Scientist: How does a small helical protein grip a surface where greasy side chains sit beside charged ones and bare backbone? That is the problem posed by ribosomal RNA large subunit methyltransferase H from Betaproteobacteria.

The target sequence is MRSLVLSLGHRPAAWIDEACKQYSSRLPKDWEIQWRELRAEPRSPSSPACQYMLREAQRIETSLQSGSFVMVALDERGSRLNSLQFAAQCGKWHEQGEQPAFVIGGADGLHPRIRDQAKLNLQLSSFTLPHGLVRVVIAEQLFRAWSILQQHPYHRA

The starting binder, an 84-residue minibinder, is MSLIEQLEEFLRFFEKFPKNHGIIGLLIALKYLLEEVEDEEIFRRLKKIAEKAAEKFESGTYTDEDFEEALEEIYEVMKEYERR

Predicted structure:
């Protein structure tokens, strides 16, 4: 199962990339994580957040038009899946030849149109994660999901 | 593997990073502890620790003292949970 992680904003700090690699480098080639950063909309105090979020939503939609992605919105109000449930979902995507795109919103979150069209709205944690660390958590979740499906000791340890 | 051992495994995984980067290991450990804890009081205490650490990190006010305090609080909560 190849996956895309799509985020709004600047490229992450080098230490964040290194943390992601601690998990992504251990995945087999057919589970490769592709990373894509989209330009966040410039914020202005005089403009409403929904305007920025809508323009960012349009960039997300355009970015995903070139492929057959299963859109997964990373959302604090989304469905909570434990590690076994998330691994089972990844197993279904893998067997069906599907490629999930995990969408990380900007500072103000995701526009409702992204949440409404996503195949899955996924809550990664029962507390609000620091925005810059969300990519590390999804990398760890994907490695754990692969480990569960392969019965690798990482999950059992 | 006990919940304390799971916490220690995540902290060990990120040990090679500077202390301020140990927050990744701390928050991932708390994420999984919160998935496994069935006691409502223990859950709320762990969640409060996670929220405080995450907020300080997001605001740029997170310090080495904050990391050490959070770790002590987590160990105290987890020791109480294991007695129950």
């Amino acid at each position: 199962m190849r996956s895309l992680v799509l985020s709004l904003g600047h490229r992450p700090a080098a230490w964040i990339d290194e943390a992601c690699k601690q998990y992504s480098s251990r995945l087999p080639k057919d589970w490769e994580i592709q990373w894509r950063e989209l330009r966040a909309e410039p914020r202005s105090p005089s403009s409403p957040a929904c305007q920025y979020m809508l323009r960012e939503a349009q960039r997300i939609e355009t970015s995903l038009q070139s492929g057959s992605f299963v859109m997964v919105a990373l959302d604090e109000r989304g469905s909570r899946l434990n590690s076994l449930q998330f691994a089972a979902q990844c197993g279904k995507w893998h067997e069906q030849g599907e490629q999930p795109a995990f969408v990380i919103g900007g500072a103000d979150g995701l526009h409702p149109r992204i949440r409404d069209q996503a195949k899955l709205n996924l809550q990664l944690s029962s507390f609000t994660l620091p925005h810059g660390l969300v990519r590390v958590v999804i990398a760890e979740q994907l490695f754990r999901a692969w480990s569960i499906l392969q019965q690798h000791p990482y999950h059992r340890a | 593997m006990s919940l304390i051992e799971q916490l220690e495994e995540f902290l060990r995984f990120f040990e090679k990073f500077p202390k301020n980067h140990g927050i990744i290991g701390l928050l991932i450990a708390l994420k999984y502890l919160l998935e496994e804890v069935e006691d409502e009081e223990i859950f709320r205490r762990l969640k409060k620790i996670a929220e405080k650490a995450a907020e300080k990190f997001e605001s740029g006010t997170y310090t080495d003292e904050d990391f050490e305090e959070a770790l002590e609080e987590i160990y105290e909560v987890m020791k109480e949970y294991e007695r129950r």

Colleague: These structures and binding effects are model predictions, so experiments might disagree. Each variant is compared with the parent, the best design so far.

Scientist: Is there any binding benefit from changing the binder's Leu27 to Trp?

Colleague: None. It's a severe predicted liability. Leu27, in helix 2, rests against the target's Phe127 and Pro130, whereas the variant has no reliable placement. The indole is probably too bulky.

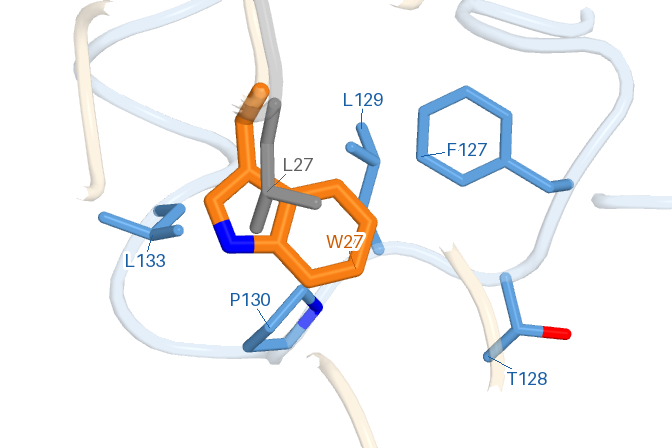
Leu27 to Trp near target Phe127 and Pro130, with the old side chain gray, the new one orange and target residues blue. Throughout, dashed lines are the polar contacts of just the one model drawn; the text counts only contacts that most of the models share.

Scientist: Is Ala50 to Trp, in helix 3, an improvement?

Colleague: No, a big predicted step backward. Ala50 touches the target's Phe127, and Trp also reaches Leu129, Pro130 and Leu133. But the binder's Phe10 and Phe13 lose their original partners, suggesting that the bulk disturbs the fit elsewhere.

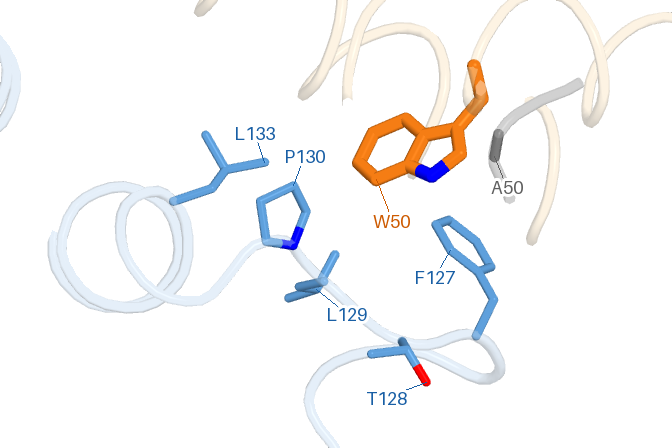
Ala50 to Trp beside target Phe127, Leu129, Pro130 and Leu133.

Scientist: Would Phe17 to Glu with Ile23 to Lys bind better or worse?

Colleague: Worse than the parent, as modelled. The loop residue Phe17 trades packing on the target's Glu18 and Ala19 for a hydrogen bond to Gln22, while position 23 loses its faint touch on Leu133. Either substitution could be responsible.

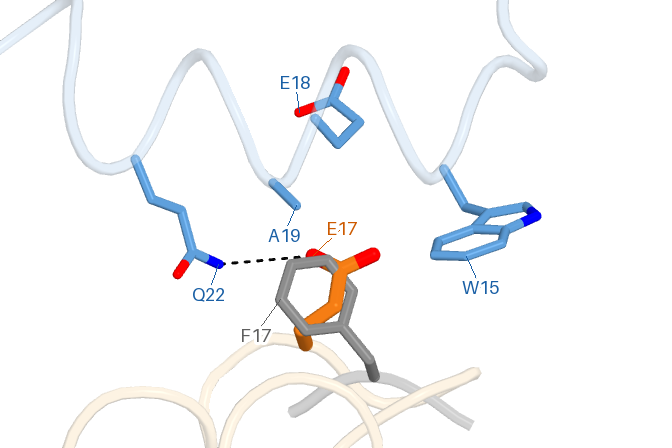
Phe17 to Glu near target Glu18, Ala19 and Gln22.

Scientist: Would Phe17 to Leu be worth keeping?

Colleague: No, predicted binding declines. Leu meets the target's Gln22 instead of Glu18 and Ala19, and the binder's Phe14 also leaves Ala19. Being hydrophobic is apparently not enough here.

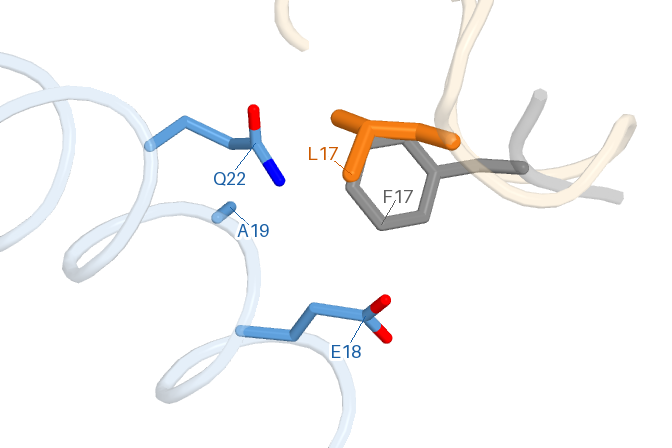
Phe17 to Leu near target Glu18, Ala19 and Gln22.

Scientist: What does Lys31 to Phe with Ala50 to Val do to affinity?

Colleague: It sharply reduces predicted affinity, leaving no convincing complex. Lys31, in helix 2, lies along the target's Leu124, Ser125, Val137 and Gln141. A rigid ring may not suit that partly polar stretch, or Val may crowd the target's Phe127.

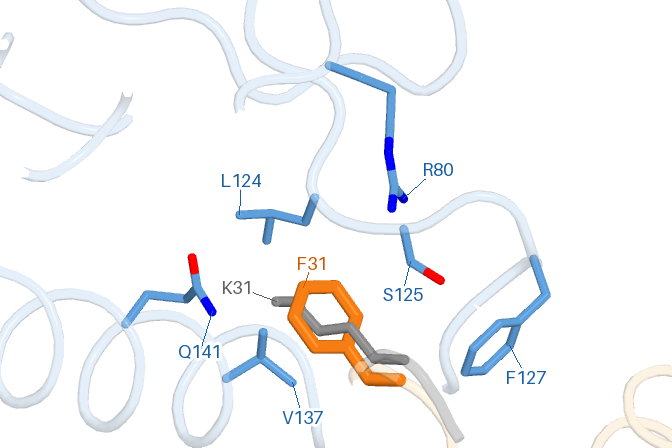
Lys31 to Phe among target Leu124, Ser125, Val137 and Gln141.

Scientist: Any benefit from Ala50 to Asp?

Colleague: None. Predicted binding suffers badly, and the binder's position becomes uncertain. Asp would replace a methyl against the target's Phe127 with a charge that is costly to bury. Given the Trp result, this spot seems to need something small and nonpolar.

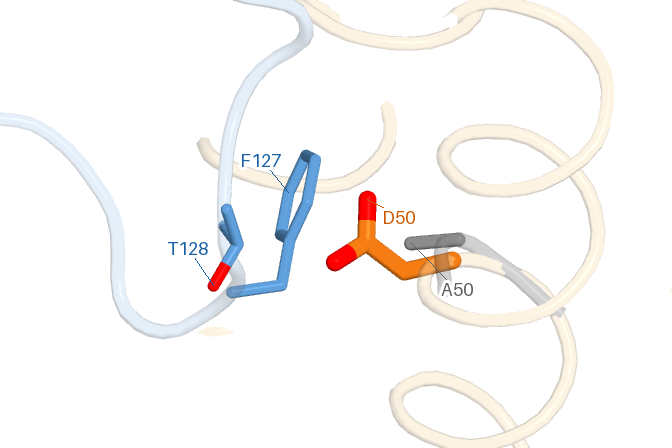
Ala50 to Asp, overlaid on the parent's pose, beside target Phe127 and Thr128.

Scientist: Does Phe57 to Leu with Glu58 to Met improve on the parent?

Colleague: No, it's a predicted setback. In helix 3, Phe57 spans the target's Trp15, Pro130 and Leu133, and Glu58 hydrogen-bonds to the His131 backbone. Both replacements touch only Pro130, so either loss could matter.

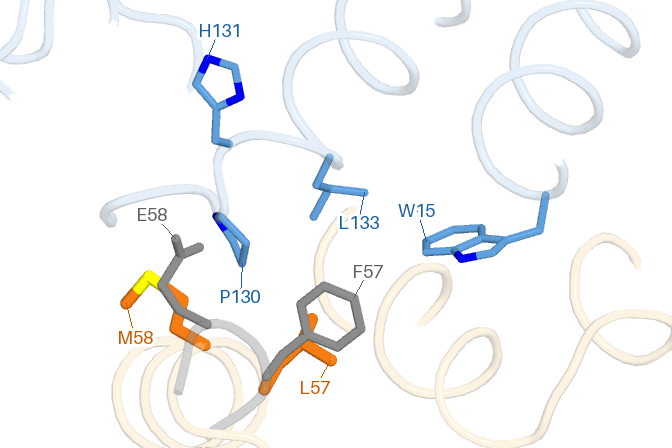
Phe57 to Leu and Glu58 to Met near target Trp15, Pro130, His131 and Leu133.

Scientist: Is Met1 to Lys with Glu58 to Lys better or worse?

Colleague: Much worse, by prediction. The binder's N-terminus releases the target's Ala157, and the bond to His131 disappears, with neither lysine finding a lasting partner. Added positive charge may also be unwelcome near this target's arginines.

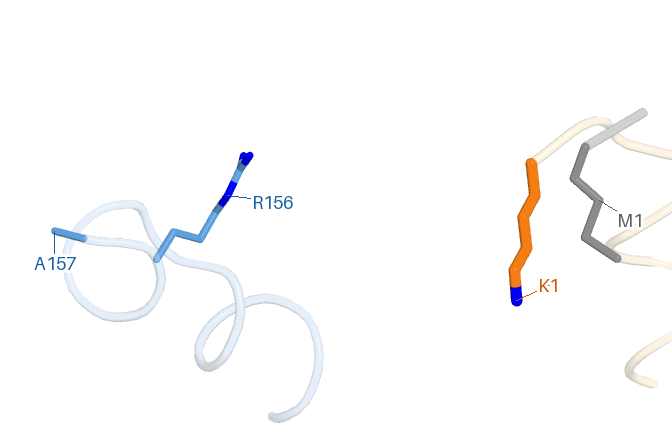
Met1 to Lys near target Arg156 and Ala157.

Scientist: Would you keep Phe14 to Leu with Ile28 to Val?

Colleague: No, computed binding falls steeply. Phe14, in helix 1, covers the target's Ala19 and Tyr23, and Leu holds neither. Val28, in helix 2, still touches Glu140. The missing ring is the likelier cause, though the pair can't be separated.

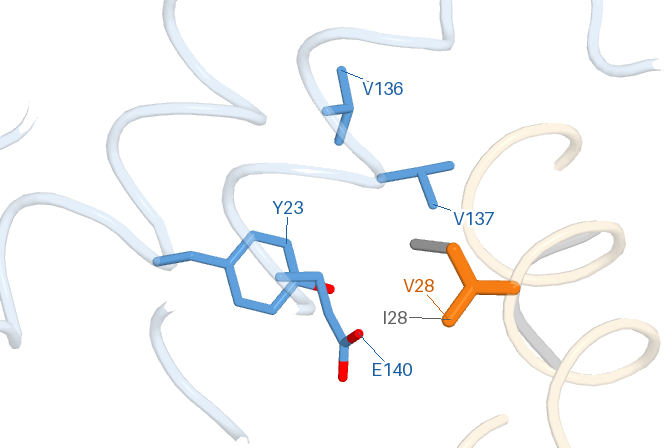
Ile28 to Val near target Tyr23, Val136, Val137 and Glu140.

Scientist: How does Phe17 to Gln with Ile24 to Val affect affinity?

Colleague: It leaves predicted affinity about the same, so the parent stays. Val24 retains Ile's helix 2 contacts with the target's Trp15, Leu133 and Val136. Gln17 merely grazes Gln22, so the ring at 17 isn't indispensable. The contacts don't explain why this pair fares better than Leu17.

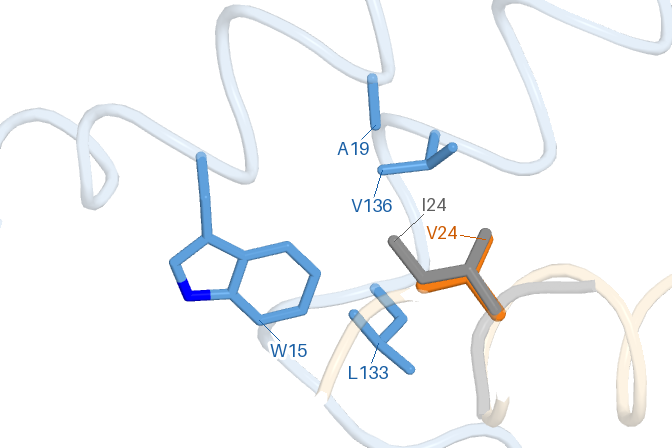
Ile24 to Val among target Trp15, Leu133 and Val136.

Scientist: Any benefit from Met1 to Tyr?

Colleague: Yes, a predicted benefit, and this becomes the parent. The contacts offer no explanation: Met touches the target's Ala157, while Tyr has no steady partner in this model.

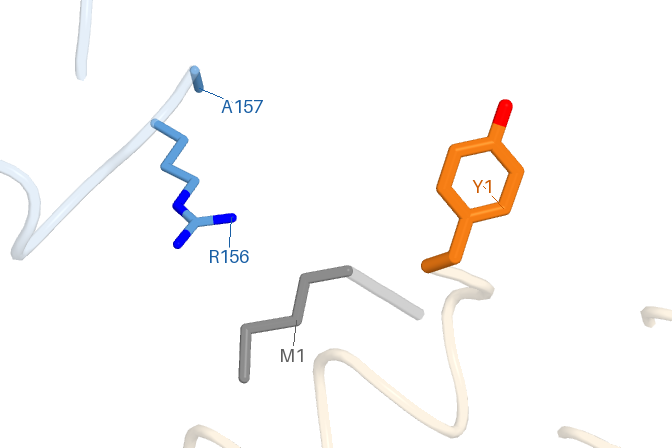
Met1 to Tyr near target Arg156 and Ala157.

Scientist: Is Ile28 to Tyr with Tyr32 to Ser an improvement?

Colleague: No, a major predicted step backward. Tyr32, in helix 2, both packs against and hydrogen-bonds to the target's Glu140 and Arg144, whereas Ser only brushes Glu18. Position 28 moves from Glu140 to Gln22, and the whole binder shifts, plausibly because an anchor is gone.

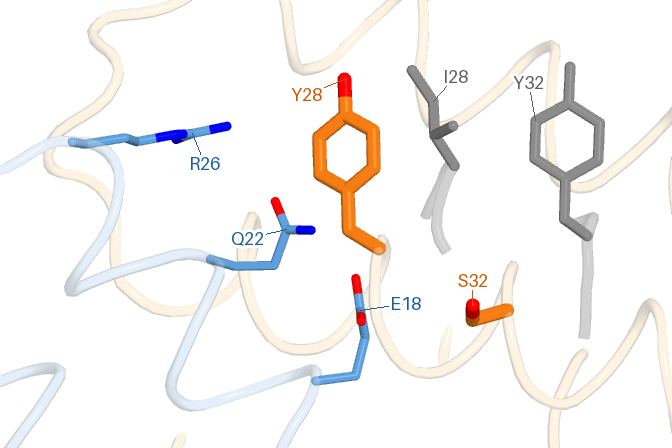
Tyr32 to Ser and Ile28 to Tyr near target Glu18, Gln22 and Arg26, with the old binder overlaid on the new pose.

Scientist: Would Leu34 to Phe with Phe57 to Leu bind better or worse?

Colleague: Far worse in the prediction, with no dependable docking. Leu34, in helix 2, fits against the target's Ser126 and Phe127, where a ring may be too large. Leu57 again removes the aromatic bridge between Trp15 and Pro130, so the blame may be shared.

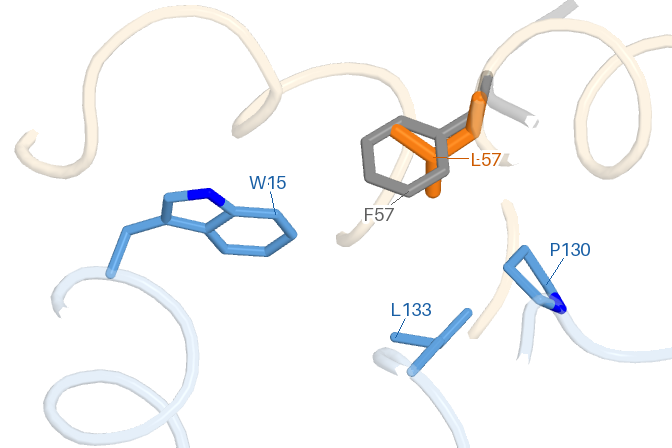
Phe57 to Leu near target Trp15, Pro130 and Leu133.

Scientist: Is Glu35 to Lys with Glu58 to Leu worth adopting?

Colleague: No, predicted binding drops heavily, and no trustworthy arrangement emerges. In this parent, Glu35 in helix 2 only skims the target's Leu81, Asn82 and Ser83, and Glu58 skims Pro130 and His131. Such light contacts explain little, though losing both negative charges may matter.

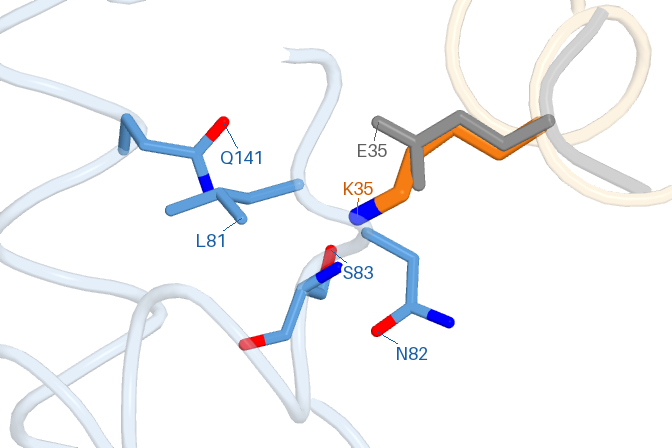
Glu35 to Lys, overlaid on the parent's pose, near target Leu81, Asn82 and Ser83.

Scientist: What does Glu35 to Trp with Lys79 to Arg do to affinity?

Colleague: It raises predicted affinity, and both carry forward. Trp35 lies against the target's Arg80 and Leu124, with a backbone hydrogen bond to Arg80, and the binder's Glu9 gains a salt bridge to Arg156. Position 79, in helix 4, has no stable target contact before or after. Trp is the likelier contributor, since indoles pack well on arginine, but it isn't tested alone.

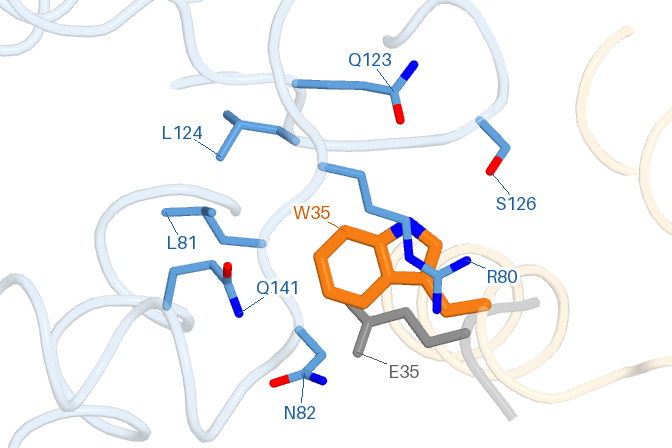
Glu35 to Trp near target Arg80 and Leu124.

Scientist: Any benefit from His21 to Tyr with Glu58 to Asp?

Colleague: None, it's a predicted liability. Position 21, in helix 2, stays on the target's Trp15. Asp58 touches Pro130 but misses the His131 backbone, perhaps being too short, and the binder's Glu9 loses its salt bridge. Neither substitution is isolated.

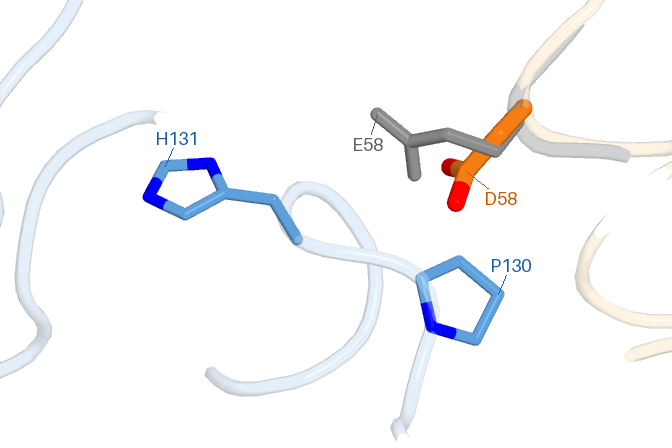
Glu58 to Asp beside target Pro130 and His131.

Scientist: Does Phe13 to Gln with Asn20 to Gln beat the parent?

Colleague: Yes, it's a predicted improvement and the new parent. Phe13, in helix 1, simply packs against the target's Gln22 and Tyr23. Gln stays against Tyr23, hydrogen-bonds to it and adds a backbone bond with Gln22, although the binder's Trp35 loses its bond to Arg80. Position 20 has no lasting target contact either way, so Gln13 probably helps, but that is an inference.

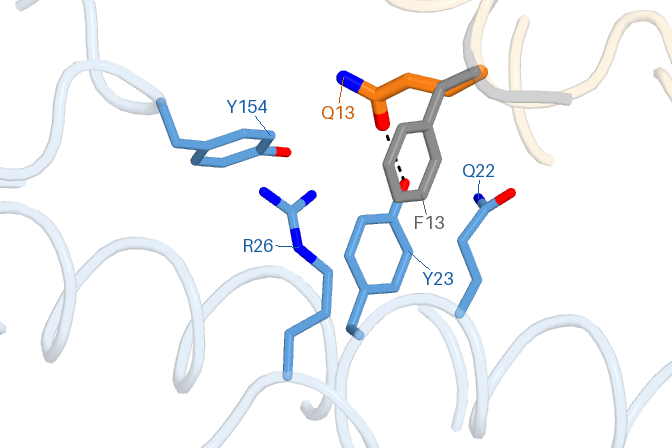
Phe13 to Gln beside target Gln22 and Tyr23.

Scientist: Would Ala54 to Ser, in helix 3, bind better or worse?

Colleague: Neither. The prediction is about the same, so Ala stays. Ser keeps the contact with the target's Pro130 and adds a hydrogen bond to the Thr128 backbone, which may only repay the cost of stripping water from its hydroxyl.

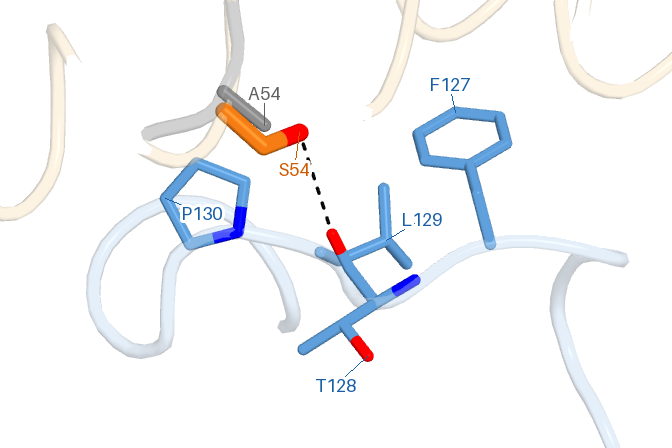
Ala54 to Ser beside target Thr128 and Pro130.

Scientist: Which design is best overall?

Colleague: The one carrying Met1 to Tyr, Phe13 to Gln, Asn20 to Gln, Glu35 to Trp and Lys79 to Arg. It is predicted to bind far better than the start, with a confidently modelled interface in which Tyr1 now rests on the target's Arg156.

Its sequence is YSLIEQLEEFLRQFEKFPKQHGIIGLLIALKYLLWEVEDEEIFRRLKKIAEKAAEKFESGTYTDEDFEEALEEIYEVMREYERR

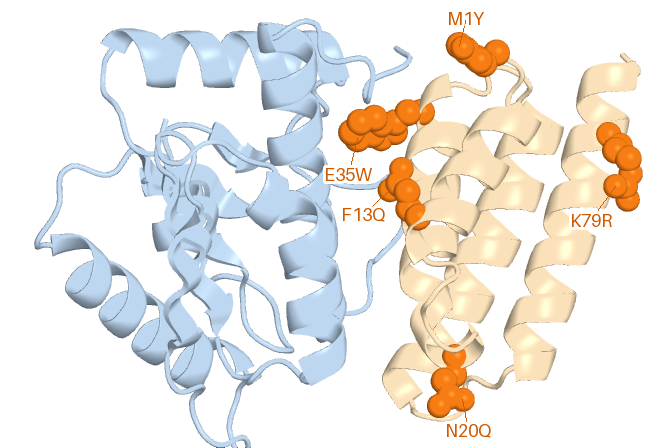
The final complex, with the target pale blue, the binder pale orange and side chains that differ from the start as orange spheres.

Scientist: So what does this target want from a binder?

Colleague: The predictions favor a snug nonpolar fit around its Phe127 and Pro130, supplied by the binder's Leu27, Leu34 and small Ala50. They favor aromatic rings at binder positions 14 and 57, against the target's Tyr23 and Trp15, and Phe over Leu at 17. Polar areas seem to suit the binder's Lys31 by Gln141, Tyr32 by Glu140 and Arg144, and Glu58 by His131. At the edges, Tyr1, Gln13 and Trp35 accompany gains. Much of this rests on paired substitutions, but the clearest things to avoid are Trp at 27 and bulk or negative charge at 50, where even added contacts don't rescue predicted binding.